# Editing a nanobody against a Clostridium helix-turn-helix domain-containing protein

Target, a helix-turn-helix domain-containing protein from Clostridium: MEDYLLSVSDVAKRLDISRNQTYELINRGLIKTLKFKSLKVRNSEINRFLSEYEGKDLSDLDNIRNLDLI

Starting nanobody, numbered sequentially along its chain: QVQLAETGGGLVQPGGARTLSCAASESISGKYDLGWYRQAPGKPRELVAEITTDGETKYGDSLKGRFTISRDNAANTVNLQMNNLAPEDTALYYCNALKEEDYGGTNYWGQGTQVTVSS

Structure prediction before any mutation:
Amino acid sequence: MEDYLLSVSDVAKRLDISRNQTYELINRGLIKTLKFKSLKVRNSEINRFLSEYEGKDLSDLDNIRNLDLI
Amino acid sequence: QVQLAETGGGLVQPGGARTLSCAASESISGKYDLGWYRQAPGKPRELVAEITTDGETKYGDSLKGRFTISRDNAANTVNLQMNNLAPEDTALYYCNALKEEDYGGTNYWGQGTQVTVSS
Repeated sequence: MEDYLLSVSDVAKRLDISRNQTYELINRGLIKTLKFKSLKVRNSEINRFLSEYEGKDLSDLDNIRNLDLI
Repeated sequence: QVQLAETGGGLVQPGGARTLSCAASESISGKYDLGWYRQAPGKPRELVAEITTDGETKYGDSLKGRFTISRDNAANTVNLQMNNLAPEDTALYYCNALKEEDYGGTNYWGQGTQVTVSS
């Protein structure tokens, strides 16, 4: 699997969320970044984030909890 | 330190239309992603619409194409056209500006304007 860099706009599109929500994930440290002229995120960091938060409700980042399927 | 001021809230009949406006205290051209959020009592704040510096838009999933965001960089405003309003659209509507910083993003919020859709 190849690692590469995504802009914040690319991350937002990949996660199908707004740029604002993407910055919320970054600001809270849920997604880690690199700084060149602008912020970049590694593809592998997105995969780590998705793996770590699978099964969680992220609609309120002040109250992250498991999805209640039962 | 941009300051945001919302106008256009109030009481609306079901099926009605309303335009919210947000005035920014400084130039927004090339600096800010802008948006509208709403919060109903007992619910978390949710995205209504976002418009980037490049004019790309993103809408909240529940809006079913009824809302349109636009920005006027010359007037330093962001507007939300709301059509076919229903009681579930009753909420406090907030204007938001987002500026990318070196280490993340900084959000600026307005004080909110109430939209109430009565039966």

All structures and changes in binding described here come from computation, not from measurement.

## CDR3 and CDR2 around target R19, N20 and Y23

The edit G105->N, in the binder's CDR3, is predicted to be harmless. Glycine hydrogen-bonds to target N27 through its backbone, while asparagine also bonds to N27 and rests against target Y23. Elsewhere, binder E100 loses its hydrogen bond to Y23 and binder D102 its salt bridge to target K35, so gains and losses may cancel. The starting design remains the running best.

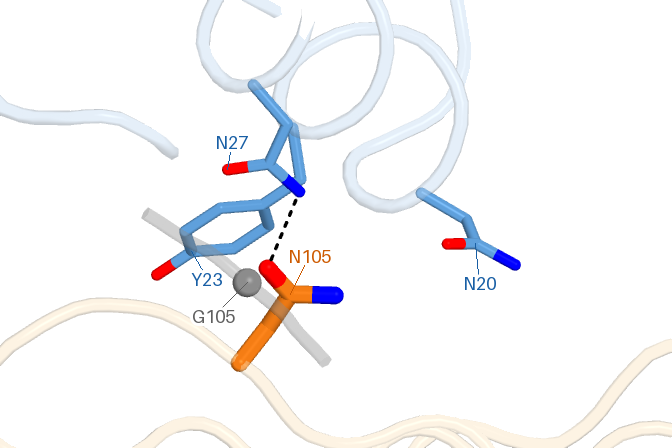
G105->N beside target N20, Y23 and N27, with the old side chain in gray, the new one in orange and the target's residues in blue. Here and below, any dashes link polar atoms that lie close in one sampled model; only those that persist from model to model count as bonds in the text.

Pairing T52->P in CDR2 with L98->R in CDR3 is predicted to impair binding. Binder T52 only grazes target R19, whereas L98 lies against target N20 and Y23. The variant cannot be placed reliably on the target. Proline may distort CDR2, or arginine may be repelled by R19, but the two effects cannot be separated.

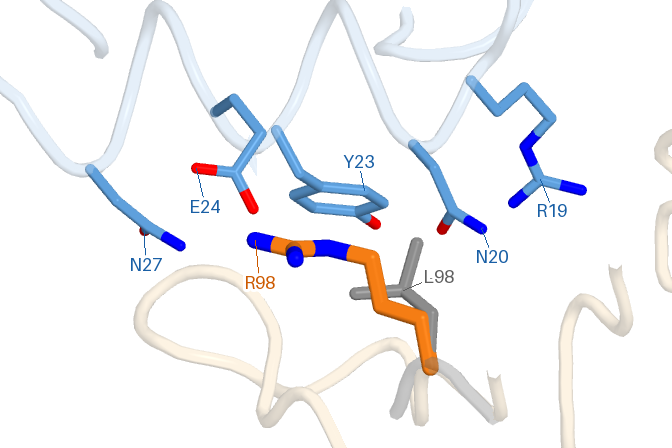
L98->R near target R19, N20 and Y23.

With E100->V and N107->V, both in CDR3, the design ranks about level with the running best. Valine at 100 keeps the contact with target Y23 but gives up the hydrogen bond. Valine at 107 leans on target N20, where asparagine bonded to both N20 and E24. Nonpolar contact seems able to stand in for these bonds here, though without benefit, and neither edit is kept.

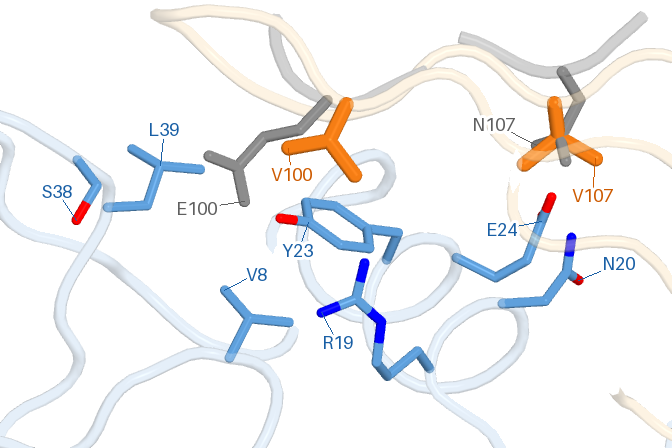
E100->V and N107->V with target N20, Y23 and E24.

Combining E56->R in CDR2 with N96->I in CDR3 leaves predicted binding essentially unchanged. The salt bridge from binder E56 to target K13 gives way to two neighboring positive charges, and isoleucine hardly reaches target N20, to which N96 was hydrogen-bonded. Neither original contact appears essential, although a new backbone hydrogen bond between binder D102 and target K35 may compensate. The running best stands.

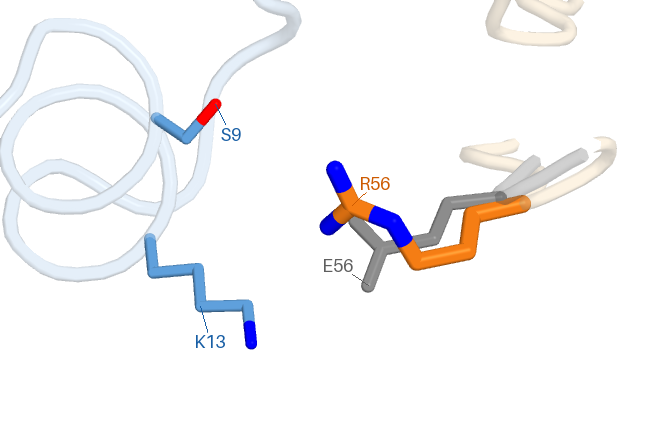
E56->R near target S9 and K13.

Replacing both CDR3 glycines, G104->R and G105->E, brings a predicted loss. Binder G104 skims target Y23, I26, N27 and L39, and G105 makes the backbone bond to N27. No dependable complex emerges for the variant. Two long, charged side chains may be hard to fit where the loop runs so close to the target.

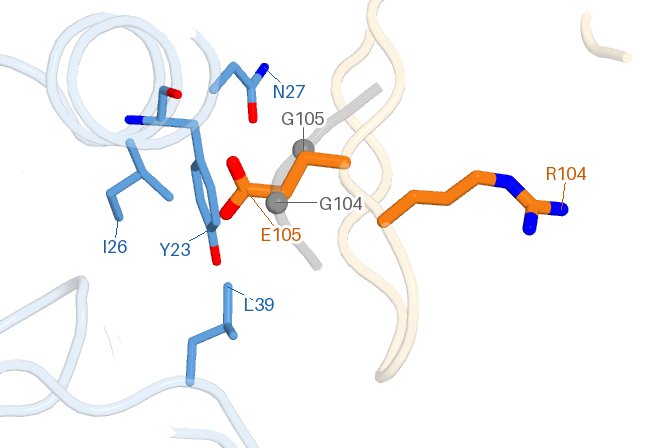
G104->R and G105->E laid onto the earlier design's pose, with target Y23, I26, N27 and L39.

The variant with E100->W and G105->H ranks lower. These rings replace a glutamate that bonds to target Y23 and the glycine next to target N27, and the binder's position becomes uncertain. Crowding around Y23 is a plausible cause, but either edit could be responsible.

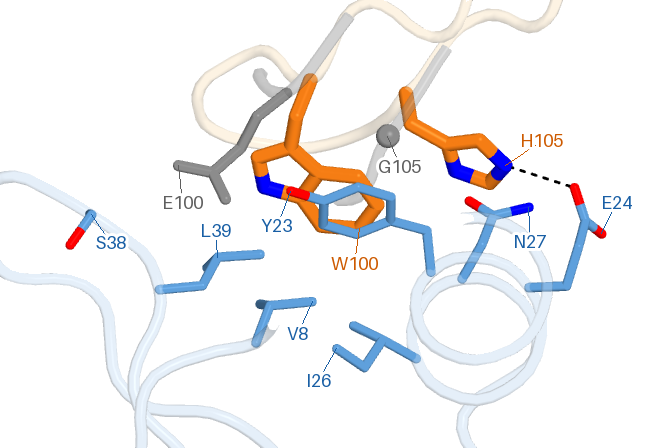
E100->W and G105->H with target Y23, N27 and L39.

Together, T52->I and N107->Q are predicted to weaken binding. Isoleucine adds nonpolar bulk at the edge of target R19, and glutamine lengthens the side chain that bonded to target N20 and E24. The model finds no clear binding arrangement, so there are no new contacts to show which edit is at fault.

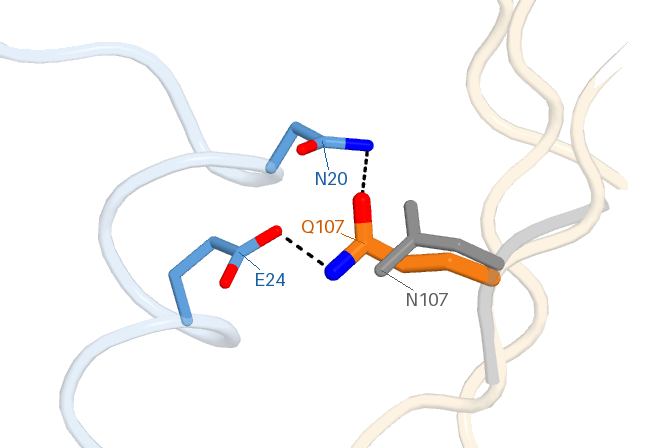
N107->Q near target N20 and E24.

## From target K35 to the D16–S18 loop

On its own, the CDR3 edit D102->E is predicted to improve binding. Aspartate sits against target K35 and forms a salt bridge with it, and glutamate keeps the bridge with less close packing. Its longer reach may let the binder settle differently, since framework residue P44 now meets target S59, but the contacts do not clearly explain the gain. This variant becomes the running best.

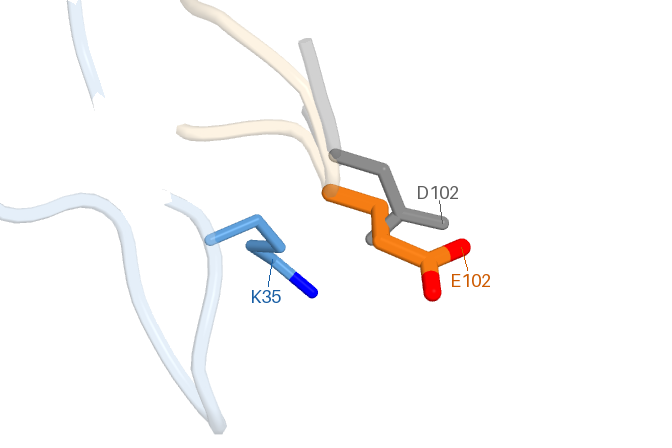
D102->E beside target K35.

A large predicted loss follows from E50->N in CDR2 with L98->K in CDR3. Binder E50 lies against target S18 and R19 and hydrogen-bonds to the backbone of R19 and N20, while L98 now contacts R19 and Y23. The variant has no reliable placement. Backbone NH groups near the start of a helix suit a carboxylate, which asparagine lacks, and lysine brings positive charge close to R19. Either change could be costly.

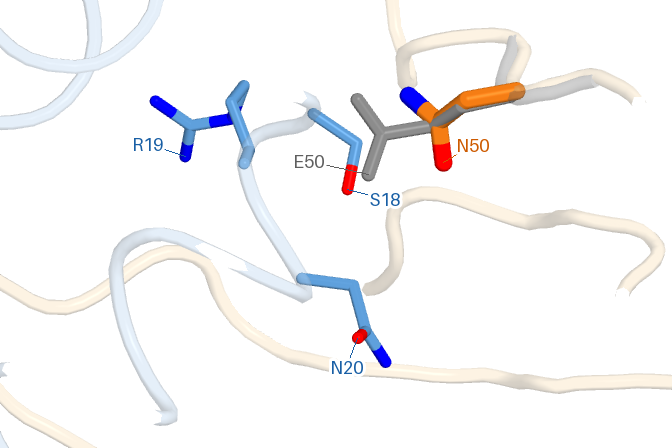
E50->N laid onto the earlier design's pose, with target S18, R19 and N20.

K58->M in CDR2 with N96->Y in CDR3 is predicted to be harmful. Binder K58 makes a salt bridge and a backbone hydrogen bond with target D16. Methionine makes neither, though it covers target D16, I17 and S18. Tyrosine presses on target N20 in place of the hydrogen bond from N96. Both edits exchange polar bonds for packing, and their individual costs are unknown.

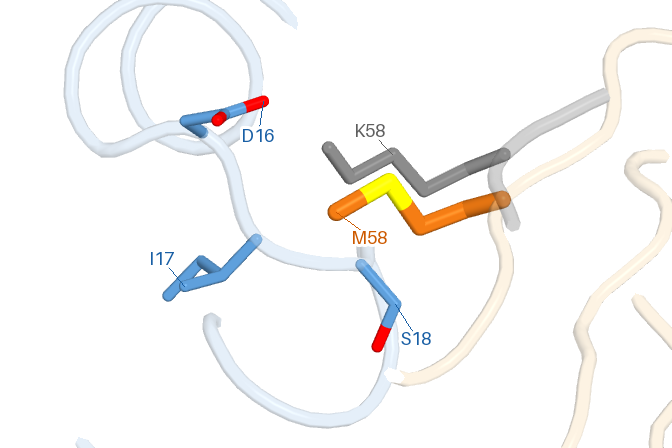
K58->M against target D16, I17 and S18.

The combination of K58->F and the CDR3 edit E101->S ranks higher. Phenylalanine also gives up the bonds to target D16 and lies across D16, I17 and S18. Binder E101 had no lasting target contact, and serine only brushes target K35, but the neighboring binder E100 gains contact with target S38. The benefit could come from the ring or from a better-seated CDR3. Both edits enter the running best.

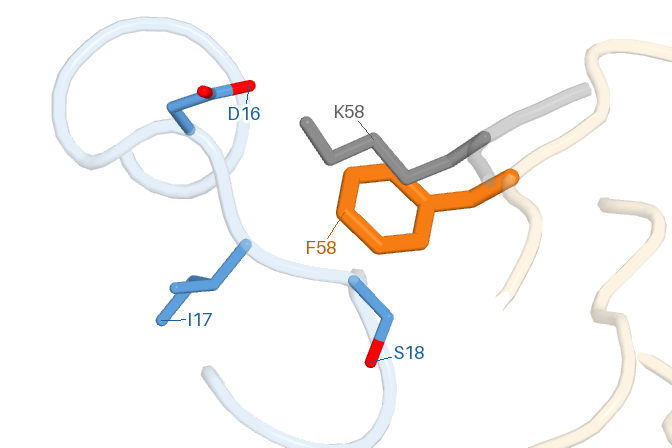
K58->F against target D16, I17 and S18.

## Along the target helix from R19 to N27

Made alone, N107->S is predicted to weaken binding sharply. Serine keeps the hydrogen bond that asparagine made to target N20, so the local contact offers no explanation. Farther away, binder E50 loses its bond to the N20 backbone, and binder F58 lifts off target D16 and I17. The shorter side chain may seat the binder in a way that suits F58 poorly. The edit is set aside.

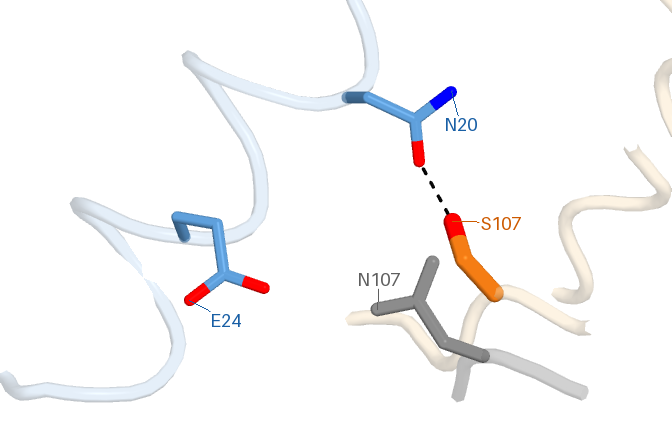
N107->S near target N20 and E24.

G105->Y ranks far lower. Where glycine offered only a backbone bond to target N27, tyrosine bonds to N27 and packs against it and target Y23. However, the binder shifts, and its E50 loses the bonds to the backbone of target R19 and N20. Asparagine was tolerated here earlier, which suggests that the position has some room but too little for a large ring.

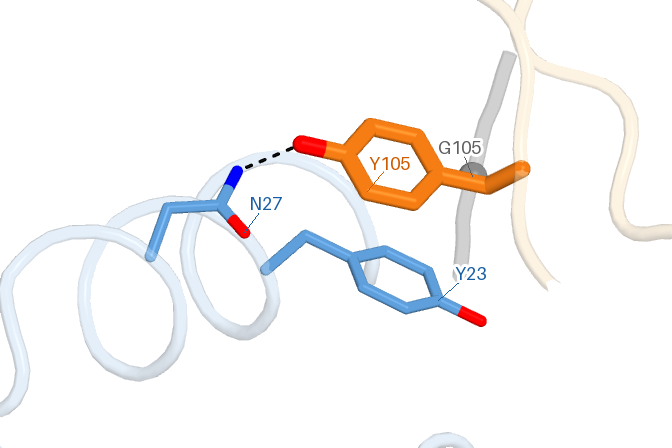
G105->Y with target Y23 and N27, the old binder laid onto the new pose.

Shortening a CDR3 glutamate with E100->D is predicted to be very harmful. In the running best, E100 bonds to target Y23 and the L39 backbone, packs against those residues and S38, and forms a salt bridge with target K35. Aspartate keeps the Y23 bond but pairs with target R19 instead. Again the binder moves, and its E50 loses the bonds to the R19 and N20 backbone. The new salt bridge apparently does not repay that displacement.

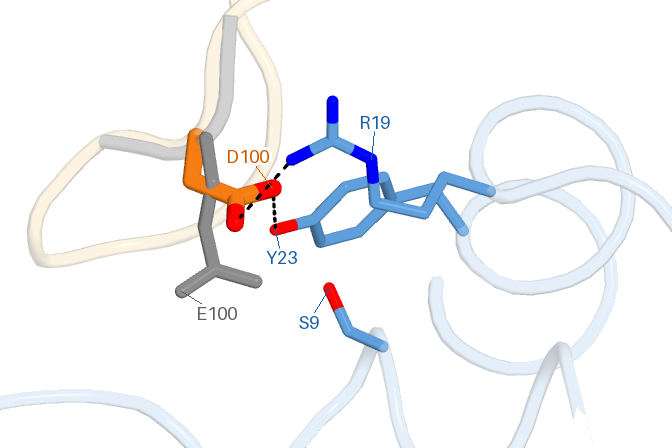
E100->D with target R19 and Y23, the old binder laid onto the new pose.

## Binder contacts at target K35, R19 and D16

S101->R gives a steep predicted loss. Serine only just reaches target K35, yet with arginine the complex can no longer be modelled with confidence. A positive charge may be unwelcome near K35, or may distract the adjacent binder glutamates E100 and E102 from the target.

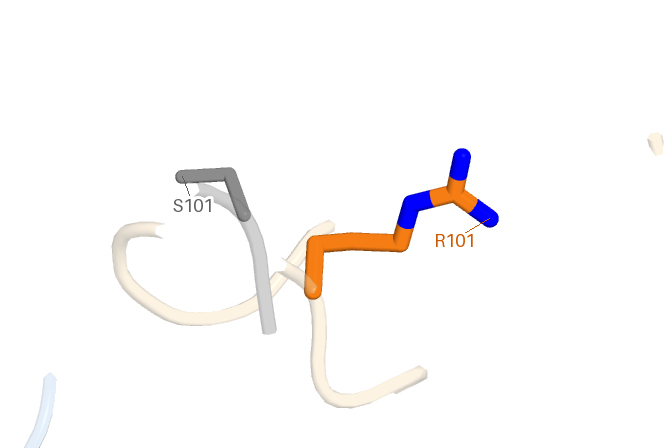
S101->R, with no target residue close enough to be drawn.

N96->S with S101->T is predicted to impair binding severely. Serine at 96 loses the hydrogen bond to target N20, threonine makes only glancing contact with target K35 and L39, and binder E100 leaves target S38. Since an earlier variant tolerated losing the N96 bond, these modest contact changes do not readily account for so large a drop.

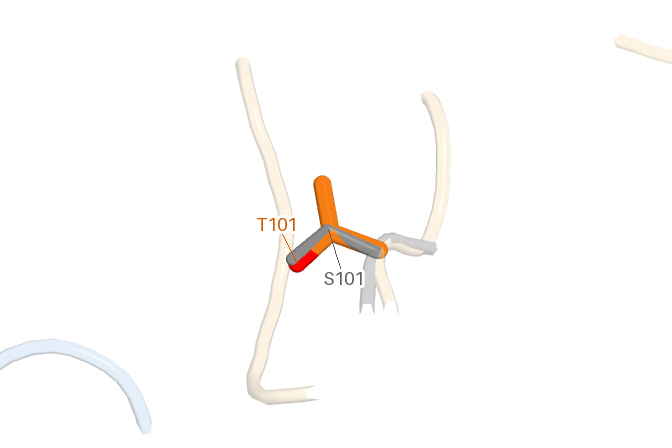
S101->T, with no target residue close enough to be drawn.

The CDR1 edit D33->N, together with E100->D, ranks much lower. Asparagine removes the charge that let binder D33 pair with target R19, and aspartate shortens the side chain that reached target Y23, K35 and L39. The binder's placement is left unresolved. E100->D was already a large predicted loss alone, so the cost of D33->N remains unclear.

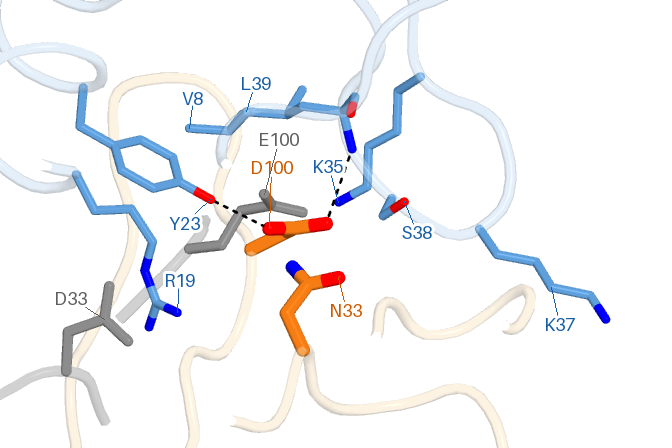
D33->N and E100->D with target R19, Y23, K35 and L39.

F58->K with N107->S is predicted to strengthen binding. Lysine restores the salt bridge to target D16 while still lying against D16 and I17, and serine holds the hydrogen bond to target N20. In the binder's framework, Y37 gains contacts with target S18 and N20, and P44 with target S59, although N96 loses its bond to N20. Because N107->S fared so poorly alongside F58, lysine is evidently the better partner for S107: an edit's value can depend on the rest of the interface. Both edits are kept.

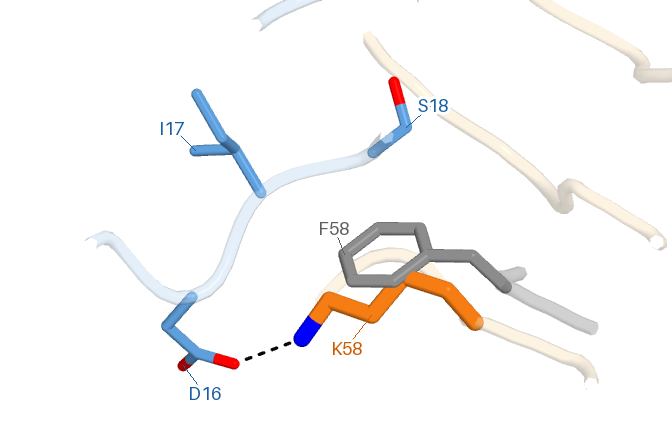
F58->K against target D16, I17 and S18.

## The whole interface

This variant is the best overall. It ranks far above the starting design and has a confidently predicted interface. With position 58 back to lysine, its net edits are E101->S, D102->E and N107->S.

Final nanobody: QVQLAETGGGLVQPGGARTLSCAASESISGKYDLGWYRQAPGKPRELVAEITTDGETKYGDSLKGRFTISRDNAANTVNLQMNNLAPEDTALYYCNALKESEYGGTSYWGQGTQVTVSS

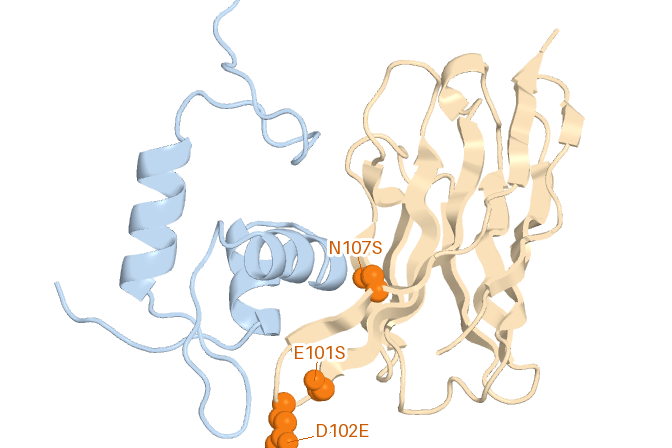
The final complex, with the target in pale blue, the binder in pale orange and the side chains that differ from the start as orange spheres.

The predictions favor a binder anchored on target S18, R19, N20 and Y23. Binder E50 supplies a carboxylate to the R19 and N20 backbone, the acidic D33 and E100 pair with R19, and nonpolar L98 lies against R19, N20 and Y23. Position 100 also bonds to Y23 and does much better as glutamate than as aspartate. Target N20 takes hydrogen bonds from binder Y37 and S107.

Around this center, the predictions favor lysine at binder position 58 to meet target D16, at least when 107 is serine. Near target K35, they favor a small serine at 101 and glutamate at 102. Glycine at 105 is enough to reach target N27, while the salt bridge from binder E56 to target K13 appears dispensable.

They disfavor a large ring at 105, arginine at 101, and serine at 107 combined with phenylalanine at 58. Positive charge at 98 is also suspect, though it was only tried in pairs. Above all, they discourage edits that gain a local contact while pulling binder E50 away from the target's backbone.